Antibody variants against a SpoVT-AbrB domain-containing protein

A proline in a loop, with a leucine beside it, marks the site on this target, a SpoVT-AbrB domain-containing protein from Bacillaceae. The binder is an antibody Fv. Every structure and binding outcome here is computed, not measured.

Target sequence: MSQTKELRRIRKSGHLTIPKSIREQLDISDGDVLMIMEQPLGLVMKPINEEHIFNESIVSNNGKVNIPIEIRRNLNINEETHFSVRLDMEKSAVVLEILEEEIG

Starting design: VH: EVQLVESGGGLVQPGGSLRLSCAASGFTFSDYIMNWVRQAPGKGLEWVSWIRGRININGYADSVKGRFTISRDNAKNSLSLQMNSLRDEDTAVYYCARAAKIDGYFTIDVWGQGTTVTVSS VL: DIQMTQSPSSVSASVGDRVTITCRASQGISNDLAWYQQKPGKAPKFLIYAASRLASGVPSRFSGSGSGTDFTLTISSLQPEDFATYYCLQIWFTPFTFGGGTKVEIK

Here is the predicted structure of the unmutated complex.
């Protein structure tokens, strides 16, 4: 059974809103801290519950999360970047895949 | 038939440079993330670098960052690795490797035969 | 970086034996683990992805299990062509890291 995907764009501020349905299923609330992990296809956000070596961001105002500037530089993320945002329950994570631009 | 063929290996002195190439066939090259993986003599596998198919995004292992440059030419179905400031520890067989999403899972699924780089002082 | 610790480093076994190889990740990687077979002088061969899913054409005597940090590759009945070194790979995020390898020797 395929997981529901939602499309999101990063804001000029570097923030991206995690869909409410995903936040509810992972029990993510404003003020929570998420670790941010780089992947070749994009990045993964996961609630912190163990020691880790990755970047962090705090969830703010209605599920907004800043993508750290170092990660944005590494992955060439800017305001024109589109993400496929999905829940991965097996990994207890939000998966953000950087979409290639449409042609034309 | 999916095929990856590396070339450009050879003998080089420390501090030297070498450019590796990988010719790809049998698949739509631009759709796939490509990797370099190396194996020093008698040692295990070490991932070196990756590059996205259509977006200019890549990454490197810390051991080669700043010295190696991965690139691709989608029109020629060619992957390249420019290696500068070579060191003895860069001696290895270098493999070109394709990554794919299979059933939604990312993995390395196809390997070339490898090309040998020897850095001797 | 996520460290992958493979054990044993080598094993000697007879044709028909069950062989078990383990791989441990220094941090949770869910099921983003692959297994590869490598014979001397040859490139690695893709065996298993997602910890437990067999690649196309891989004999059913190979199986994988595990999630999180602890993973196992099992060869249920060792065959002469299974003499090789086996590597695990975590592909959860970069840098991707391989285990140190397990050499399987047939008596």
């Amino acid at each position: 059974m395929s997981q529901t995907k939602e499309l999101r764009r990063i804001r000029k501020s570097g923030h991206l809103t995690i869909p409410k349905s995903i936040r509810e299923q992972l029990d993510i609330s404003d003020g929570d801290v998420l670790m941010i992990m780089e992947q070749p296809l994009g990045l993964v956000m996961k609630p912190i519950n163990e020691e880790h070596i990755f970047n962090e961001s705090i969830v703010s105002n209605n599920g907004k999360v800043n993508i750290p500037i170092e990660i944005r530089r590494n992955l060439n993320i800017n305001e024109e970047t589109h993400f496929s945002v999905r829940l991965d329950m097996e990994k207890s994570a939000v998966v953000l895949e950087i979409l290639e631009e449409e042609i034309g | 038939e999916v095929q990856l063929v590396e070339s450009g290996g050879g003998l080089v002195q420390p501090g030297g440079s070498l450019r590796l190439s990988c010719a790809a066939s049998g698949f739509t090259f631009s759709d796939y993330i490509m990797n370099w993986v190396r194996q020093a003599p008698g040692k295990g596998l070490e991932w070196v670098s990756w590059i996205r198919g259509r977006i200019n995004i890549n990454g490197y292992a810390d051991s080669v960052k700043g010295r190696f440059t991965i690139s691709r030419d989608n029109a020629k179905n060619s992957l390249s690795l420019q290696m500068n400031s070579l060191r003895d520890e860069d001696t290895a067989v270098y493999y070109c490797a394709r990554a794919a999403k299979i059933d939604g899972y990312f993995t390395i699924d196809v390997w070339g035969q490898g090309t040998t780089v020897t850095v001797s002082s | 970086d996520i460290q992958m610790t493979q054990s044993p480093s080598s094993v000697s076994a007879s044709v028909g034996d069950r062989v078990t190889i383990t791989c441990r990740a220094s941090q949770g990687i869910s099921n983003d683990l692959a297994w590869y077979q490598q014979k001397p002088g040859k490139a690695p061969k893709f065996l298993i992805y997602a910890a437990s899913r067999l690649a196309s054409g891989v004999p059913s005597r190979f199986s994988g299990s595990g999630s999180g940090t602890d993973f196992t590759l099992t060869i249920s009945s060792l065959q002469p062509e299974d003499f090789a070194t086996y590597y695990c790979l975590q592909i959860w995020f970069t840098p991707f890291t391989f285990g140190g390898g397990t050499k399987v020797e047939i008596k």

Numbering runs sequentially along each chain, not by an antibody scheme. Binder residues are labelled heavy or light, and all others belong to the target. The baseline is the best design so far, initially the starting one.

Step 1 is light T94I in CDR-L3, where threonine rests against target Pro40. For this variant, the predicted strength of binding persists, and the baseline stays. Isoleucine covers Glu38 and Gln39 as well as Pro40. Elsewhere, heavy Tyr105 gains a hydrogen bond to Glu90, while heavy Lys101 nears the like-charged Arg86, so gains and costs may cancel.

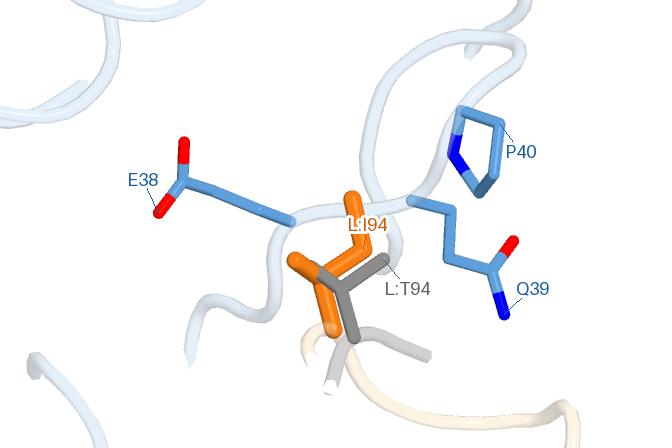
Light T94I, with the old side chain gray, the new one orange, and target Glu38, Gln39 and Pro40 blue. In every panel, a dashed line is a polar contact in that particular model; the text follows the consensus of the predictions, so the two can differ.

Step 2 is light S30R in CDR-L1, where serine lies against target Lys91. With S30R, predicted binding weakens sharply, and the change is dropped. The variant cannot be placed reliably on the target, so its contacts are unknown. A long, positive side chain beside a lysine plausibly brings repulsion or crowding.

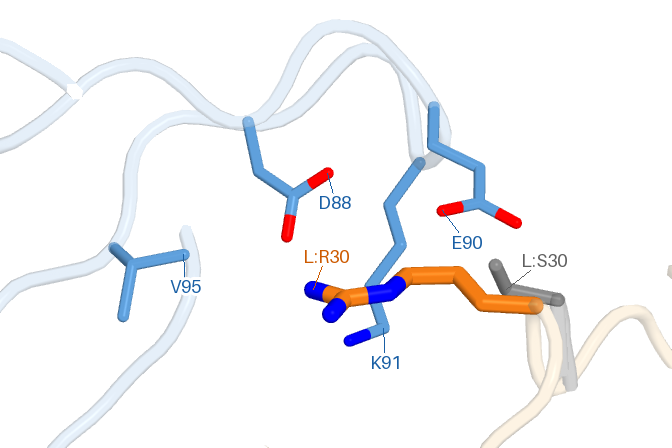
Light S30R, laid onto the earlier design's pose, with target Asp88, Glu90, Lys91 and Val95.

Step 3 is heavy F106L + light I91S + light T94I. In CDR-H3, heavy Phe106 only grazes target Pro40 and Leu41. In CDR-L3, light Ile91 has no consistent target contact, and light Thr94 touches Pro40. Think of this set as a large upgrade to predicted binding, and the new baseline.

Heavy Leu106 now packs against Pro40 and Leu41, light Ser91 brushes Gln39, and light Ile94 spans Glu38 to Pro40. In CDR-H2, heavy Gly53 gains a backbone hydrogen bond to Glu100, and heavy Ile55 and heavy Ile57 reach Ile98. The smaller side chains may let the target loop seat more closely. No single change can take the credit, and light T94I alone is neutral.

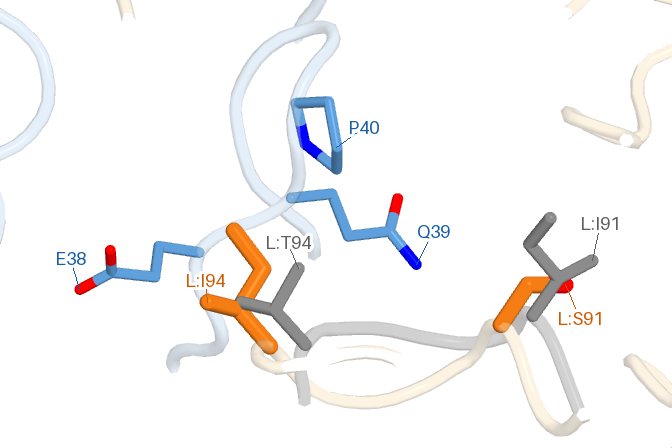
Light T94I and light I91S with target Glu38, Gln39 and Pro40.

Step 4 is light W92Y in CDR-L3. Tryptophan lies against target Met37, Val44 and Lys91 and makes a backbone hydrogen bond to Gln39. For the W92Y variant, the computed strength of binding shrinks, so tryptophan stays. Tyrosine keeps the other contacts but loses Val44, suggesting that the larger ring fills this greasy patch better.

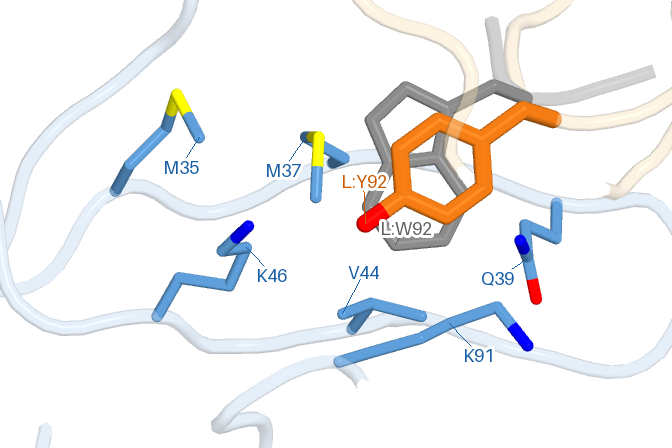
Light W92Y with target Met37, Gln39, Val44 and Lys91.

Step 5 is light I94Y, replacing the isoleucine that runs along target Glu38, Gln39 and Pro40. With I94Y, modelled binding weakens, and the baseline stands. Tyrosine touches only Glu38. Threonine and isoleucine both reach Pro40, so a compact, branched side chain probably fits this loop better than a long ring.

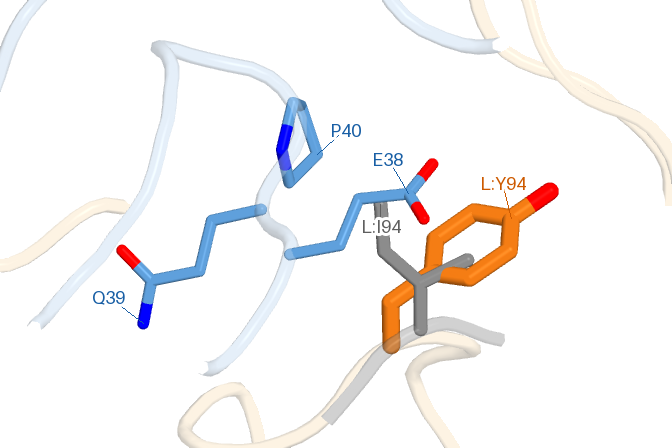
Light I94Y with target Glu38, Gln39 and Pro40.

Step 6 is heavy Y105L in CDR-H3, where tyrosine skims target Glu90 and Lys91. Think of Y105L as a neutral change for predicted binding; it is not kept. Leucine just reaches Lys91, and heavy Gly104 gains a backbone hydrogen bond to Arg86. Such marginal side-chain contact likely leaves little to lose.

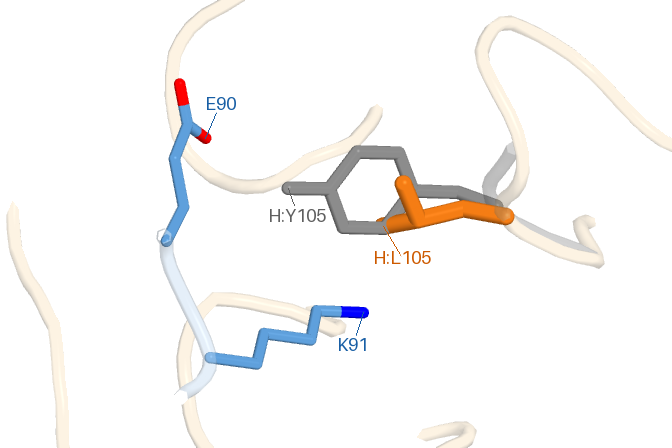
Heavy Y105L with target Glu90 and Lys91.

Step 7 is heavy G104N in CDR-H3, where glycine hardly meets target Arg86. For the G104N variant, the predicted strength of binding grows, and it becomes the baseline. Asparagine rests against Arg86, probably supplying contact surface that glycine lacks.

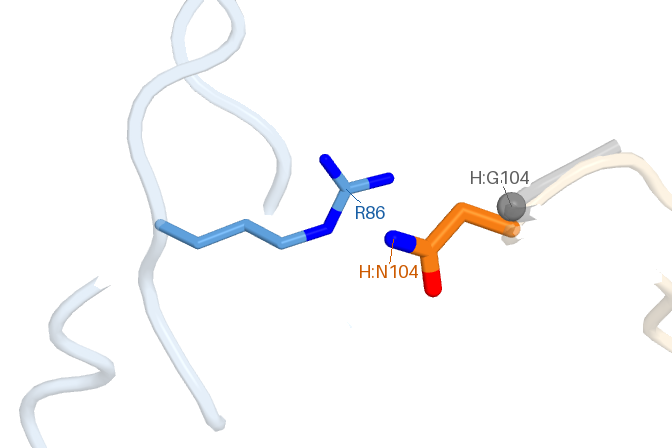
Heavy G104N with target Arg86.

Step 8 is heavy R52K in CDR-H2. Arginine hydrogen-bonds to the target backbone at Pro40, Leu41 and Ile98, leans on Leu41 and Glu100, and forms a salt bridge with Glu100. With R52K, computed binding weakens greatly, and arginine stays. Lysine keeps the salt bridge and the Leu41 contact but none of those backbone bonds. Heavy Gly53 loses its bond to Glu100, heavy Arg54 its salt bridge there, and heavy Ile55 its contact with Ile98. Charge alone apparently cannot replace arginine's broad array of hydrogen-bond donors.

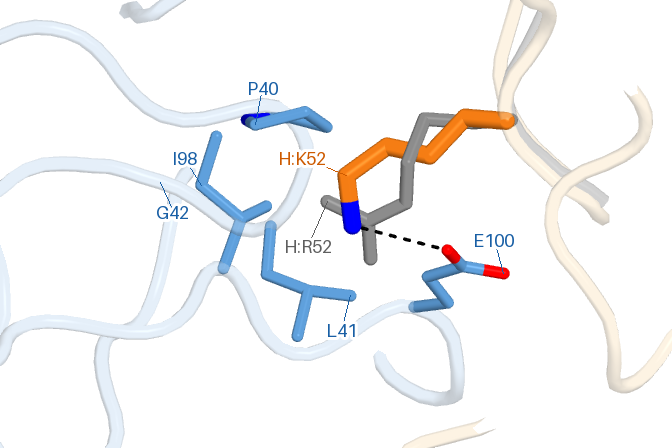
Heavy R52K with target Pro40, Leu41, Ile98 and Glu100.

Step 9 is heavy R52Y, at the same arginine that links the target backbone and Glu100. Think of R52Y as a large downgrade to predicted binding; the baseline is unchanged. Tyrosine touches Leu41 and Glu100 and hydrogen-bonds to the latter, but the backbone bonds and salt bridge disappear. Heavy Ile33 also leaves Pro40, and heavy Gly53 and heavy Arg54 lose backbone bonds to Glu100. A ring and a hydroxyl seem unable to hold this network together.

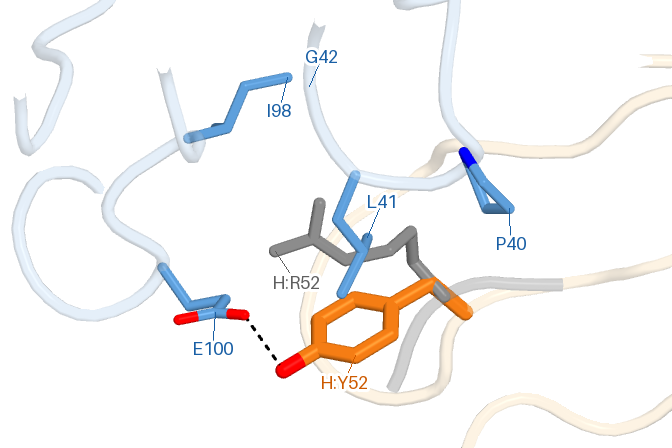
Heavy R52Y with target Pro40, Leu41, Ile98 and Glu100.

Step 10 is heavy G53I + light S30M + light W92N. Heavy Gly53 makes a backbone bond to target Glu100, and light Ser30 touches Lys91. Light Trp92 contacts Met37 and Lys91, with a backbone bond to Gln39. For this variant, the modelled strength of binding shrinks sharply, and the set is discarded.

Heavy Ile53 keeps its bond, and light Met30 reaches Val44 and Lys91. Light Asn92 hydrogen-bonds to Gln39 but gives up the ring's packing. New contacts form with Ile53, Glu90 and Glu101, yet heavy Arg52 loses its bonds to Leu41 and Ile98, and heavy Ile33 leaves Pro40. These central losses may outweigh the gains, though the blame cannot be assigned to one change.

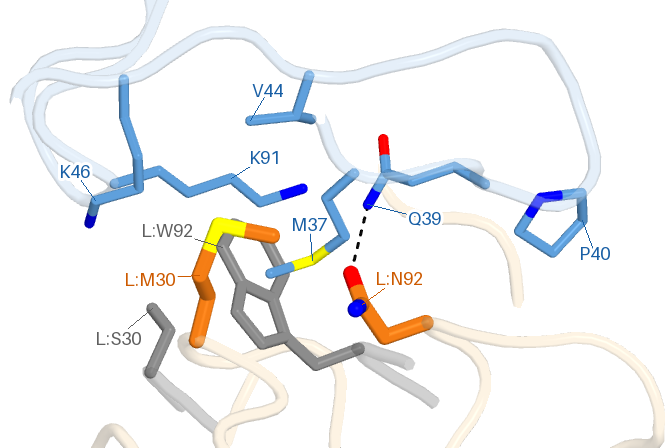
Light W92N and light S30M with target Met37, Gln39, Val44 and Lys91.

Step 11 is light F93H in CDR-L3, where phenylalanine sits against target Met37. With F93H, predicted binding improves, and the change joins the baseline. Histidine contacts Met37, Glu38 and Phe54 and hydrogen-bonds to the Glu38 backbone. Heavy Trp50 reaches Leu75, light Ile2 reaches Phe54 and light Gln27 reaches His52, while heavy Ile55 leaves Ile98. The likely advantage is a ring that both packs and satisfies a polar backbone group.

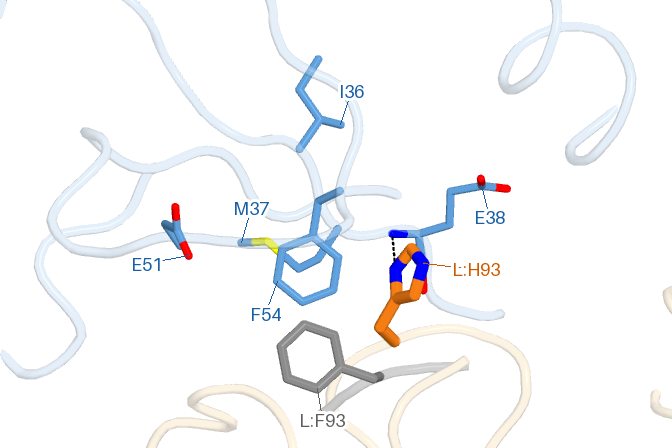
Light F93H with target Met37, Glu38 and Phe54.

Step 12 is heavy R52M. Arginine still bonds to the target backbone at Pro40, Leu41 and Ile98 and pairs with Glu100. Think of R52M as a large downgrade to computed binding; it is set aside. Methionine merely rests on Glu100. Heavy Trp47 leaves Pro40, and the backbone bonds from heavy Arg54 to Glu100 and heavy Asn56 to Asn76 vanish. As with lysine and tyrosine, losing arginine's bonds to the target backbone is the probable cause.

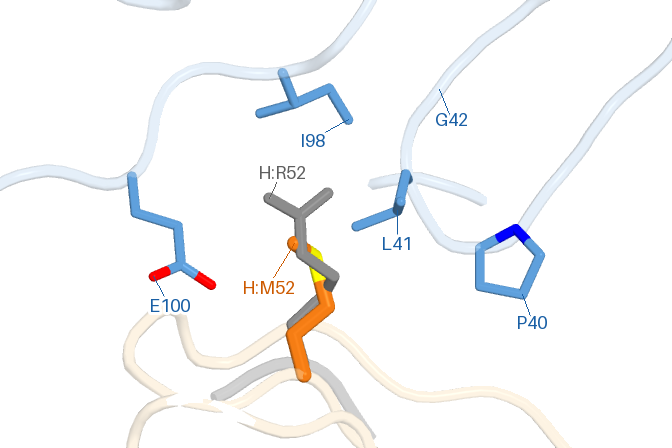
Heavy R52M with target Pro40, Leu41, Ile98 and Glu100.

Step 13 is heavy N58Q in CDR-H2, where asparagine grazes target Asn74. For the N58Q variant, the expected strength of binding persists, and the baseline keeps asparagine. Glutamine makes the same faint contact, so its extra length seems to add nothing.

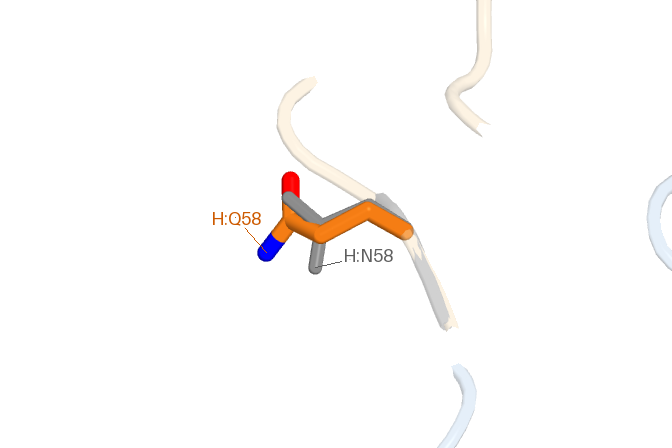
Heavy N58Q, with no target residue near enough to be drawn.

Step 14 is heavy N104L, replacing the asparagine that rests on target Arg86. With N104L, predicted binding holds steady, and asparagine remains. Leucine lies against Arg86 too. Since polar and nonpolar side chains of similar size do about equally well, the advantage over glycine probably comes from packing.

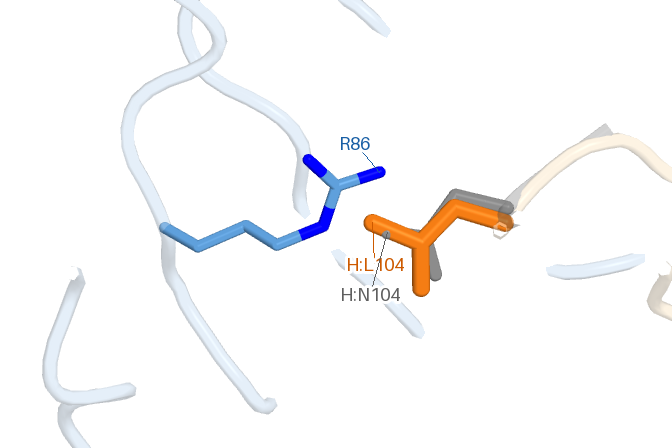
Heavy N104L with target Arg86.

Step 15 is light D32L in CDR-L1, where aspartate forms a salt bridge with target Lys91. Think of D32L as a downgrade to modelled binding; it is not kept. Leucine touches Lys91 but cannot pair with its charge, and light Ser30 and light Asn31 lose their hydrogen bonds to it. The lysine's tip appears to need polar partners.

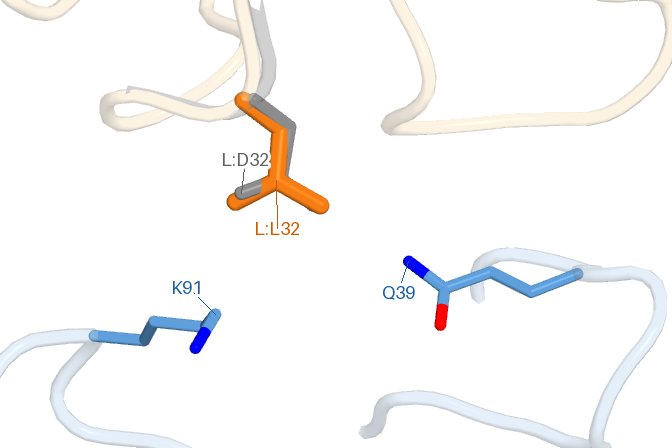
Light D32L with target Gln39 and Lys91.

The best design overall is the baseline from step 11, carrying heavy G104N+F106L and light I91S+F93H+T94I. It is predicted to bind far better than the start, and its interface is modelled with confidence.

Final design: VH: EVQLVESGGGLVQPGGSLRLSCAASGFTFSDYIMNWVRQAPGKGLEWVSWIRGRININGYADSVKGRFTISRDNAKNSLSLQMNSLRDEDTAVYYCARAAKIDNYLTIDVWGQGTTVTVSS VL: DIQMTQSPSSVSASVGDRVTITCRASQGISNDLAWYQQKPGKAPKFLIYAASRLASGVPSRFSGSGSGTDFTLTISSLQPEDFATYYCLQSWHIPFTFGGGTKVEIK

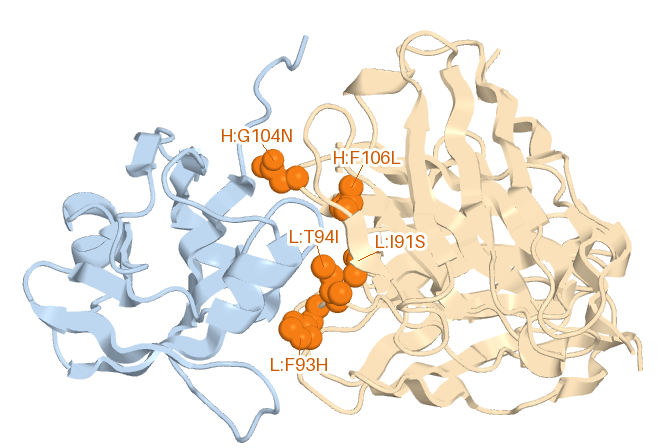
The final complex, with the target pale blue, the binder pale orange, and side chains that differ from the start as orange spheres.

The predictions favor, above all, arginine at heavy 52, tying the target backbone at Pro40, Leu41 and Ile98 together beside Glu100. Around Pro40 and Leu41 they favor a hydrophobic cradle, here heavy Ile33, Trp47, Trp50 and Leu106 with light Ile94 and Phe96. Heavy Leu106 and light Ser91 are supported only as part of a combined change.

They also favor tryptophan at light 92 over Met37 and Val44, histidine at light 93 by the Glu38 backbone, aspartate at light 32 against Lys91, and a medium-sized side chain at heavy 104 against Arg86. Heavy 58 and heavy 105 tolerate the swaps tried. The predictions argue against replacing heavy Arg52, even with lysine, and against a smaller residue at light 92, tyrosine at light 94, or adding positive charge or removing negative charge beside target Lys91.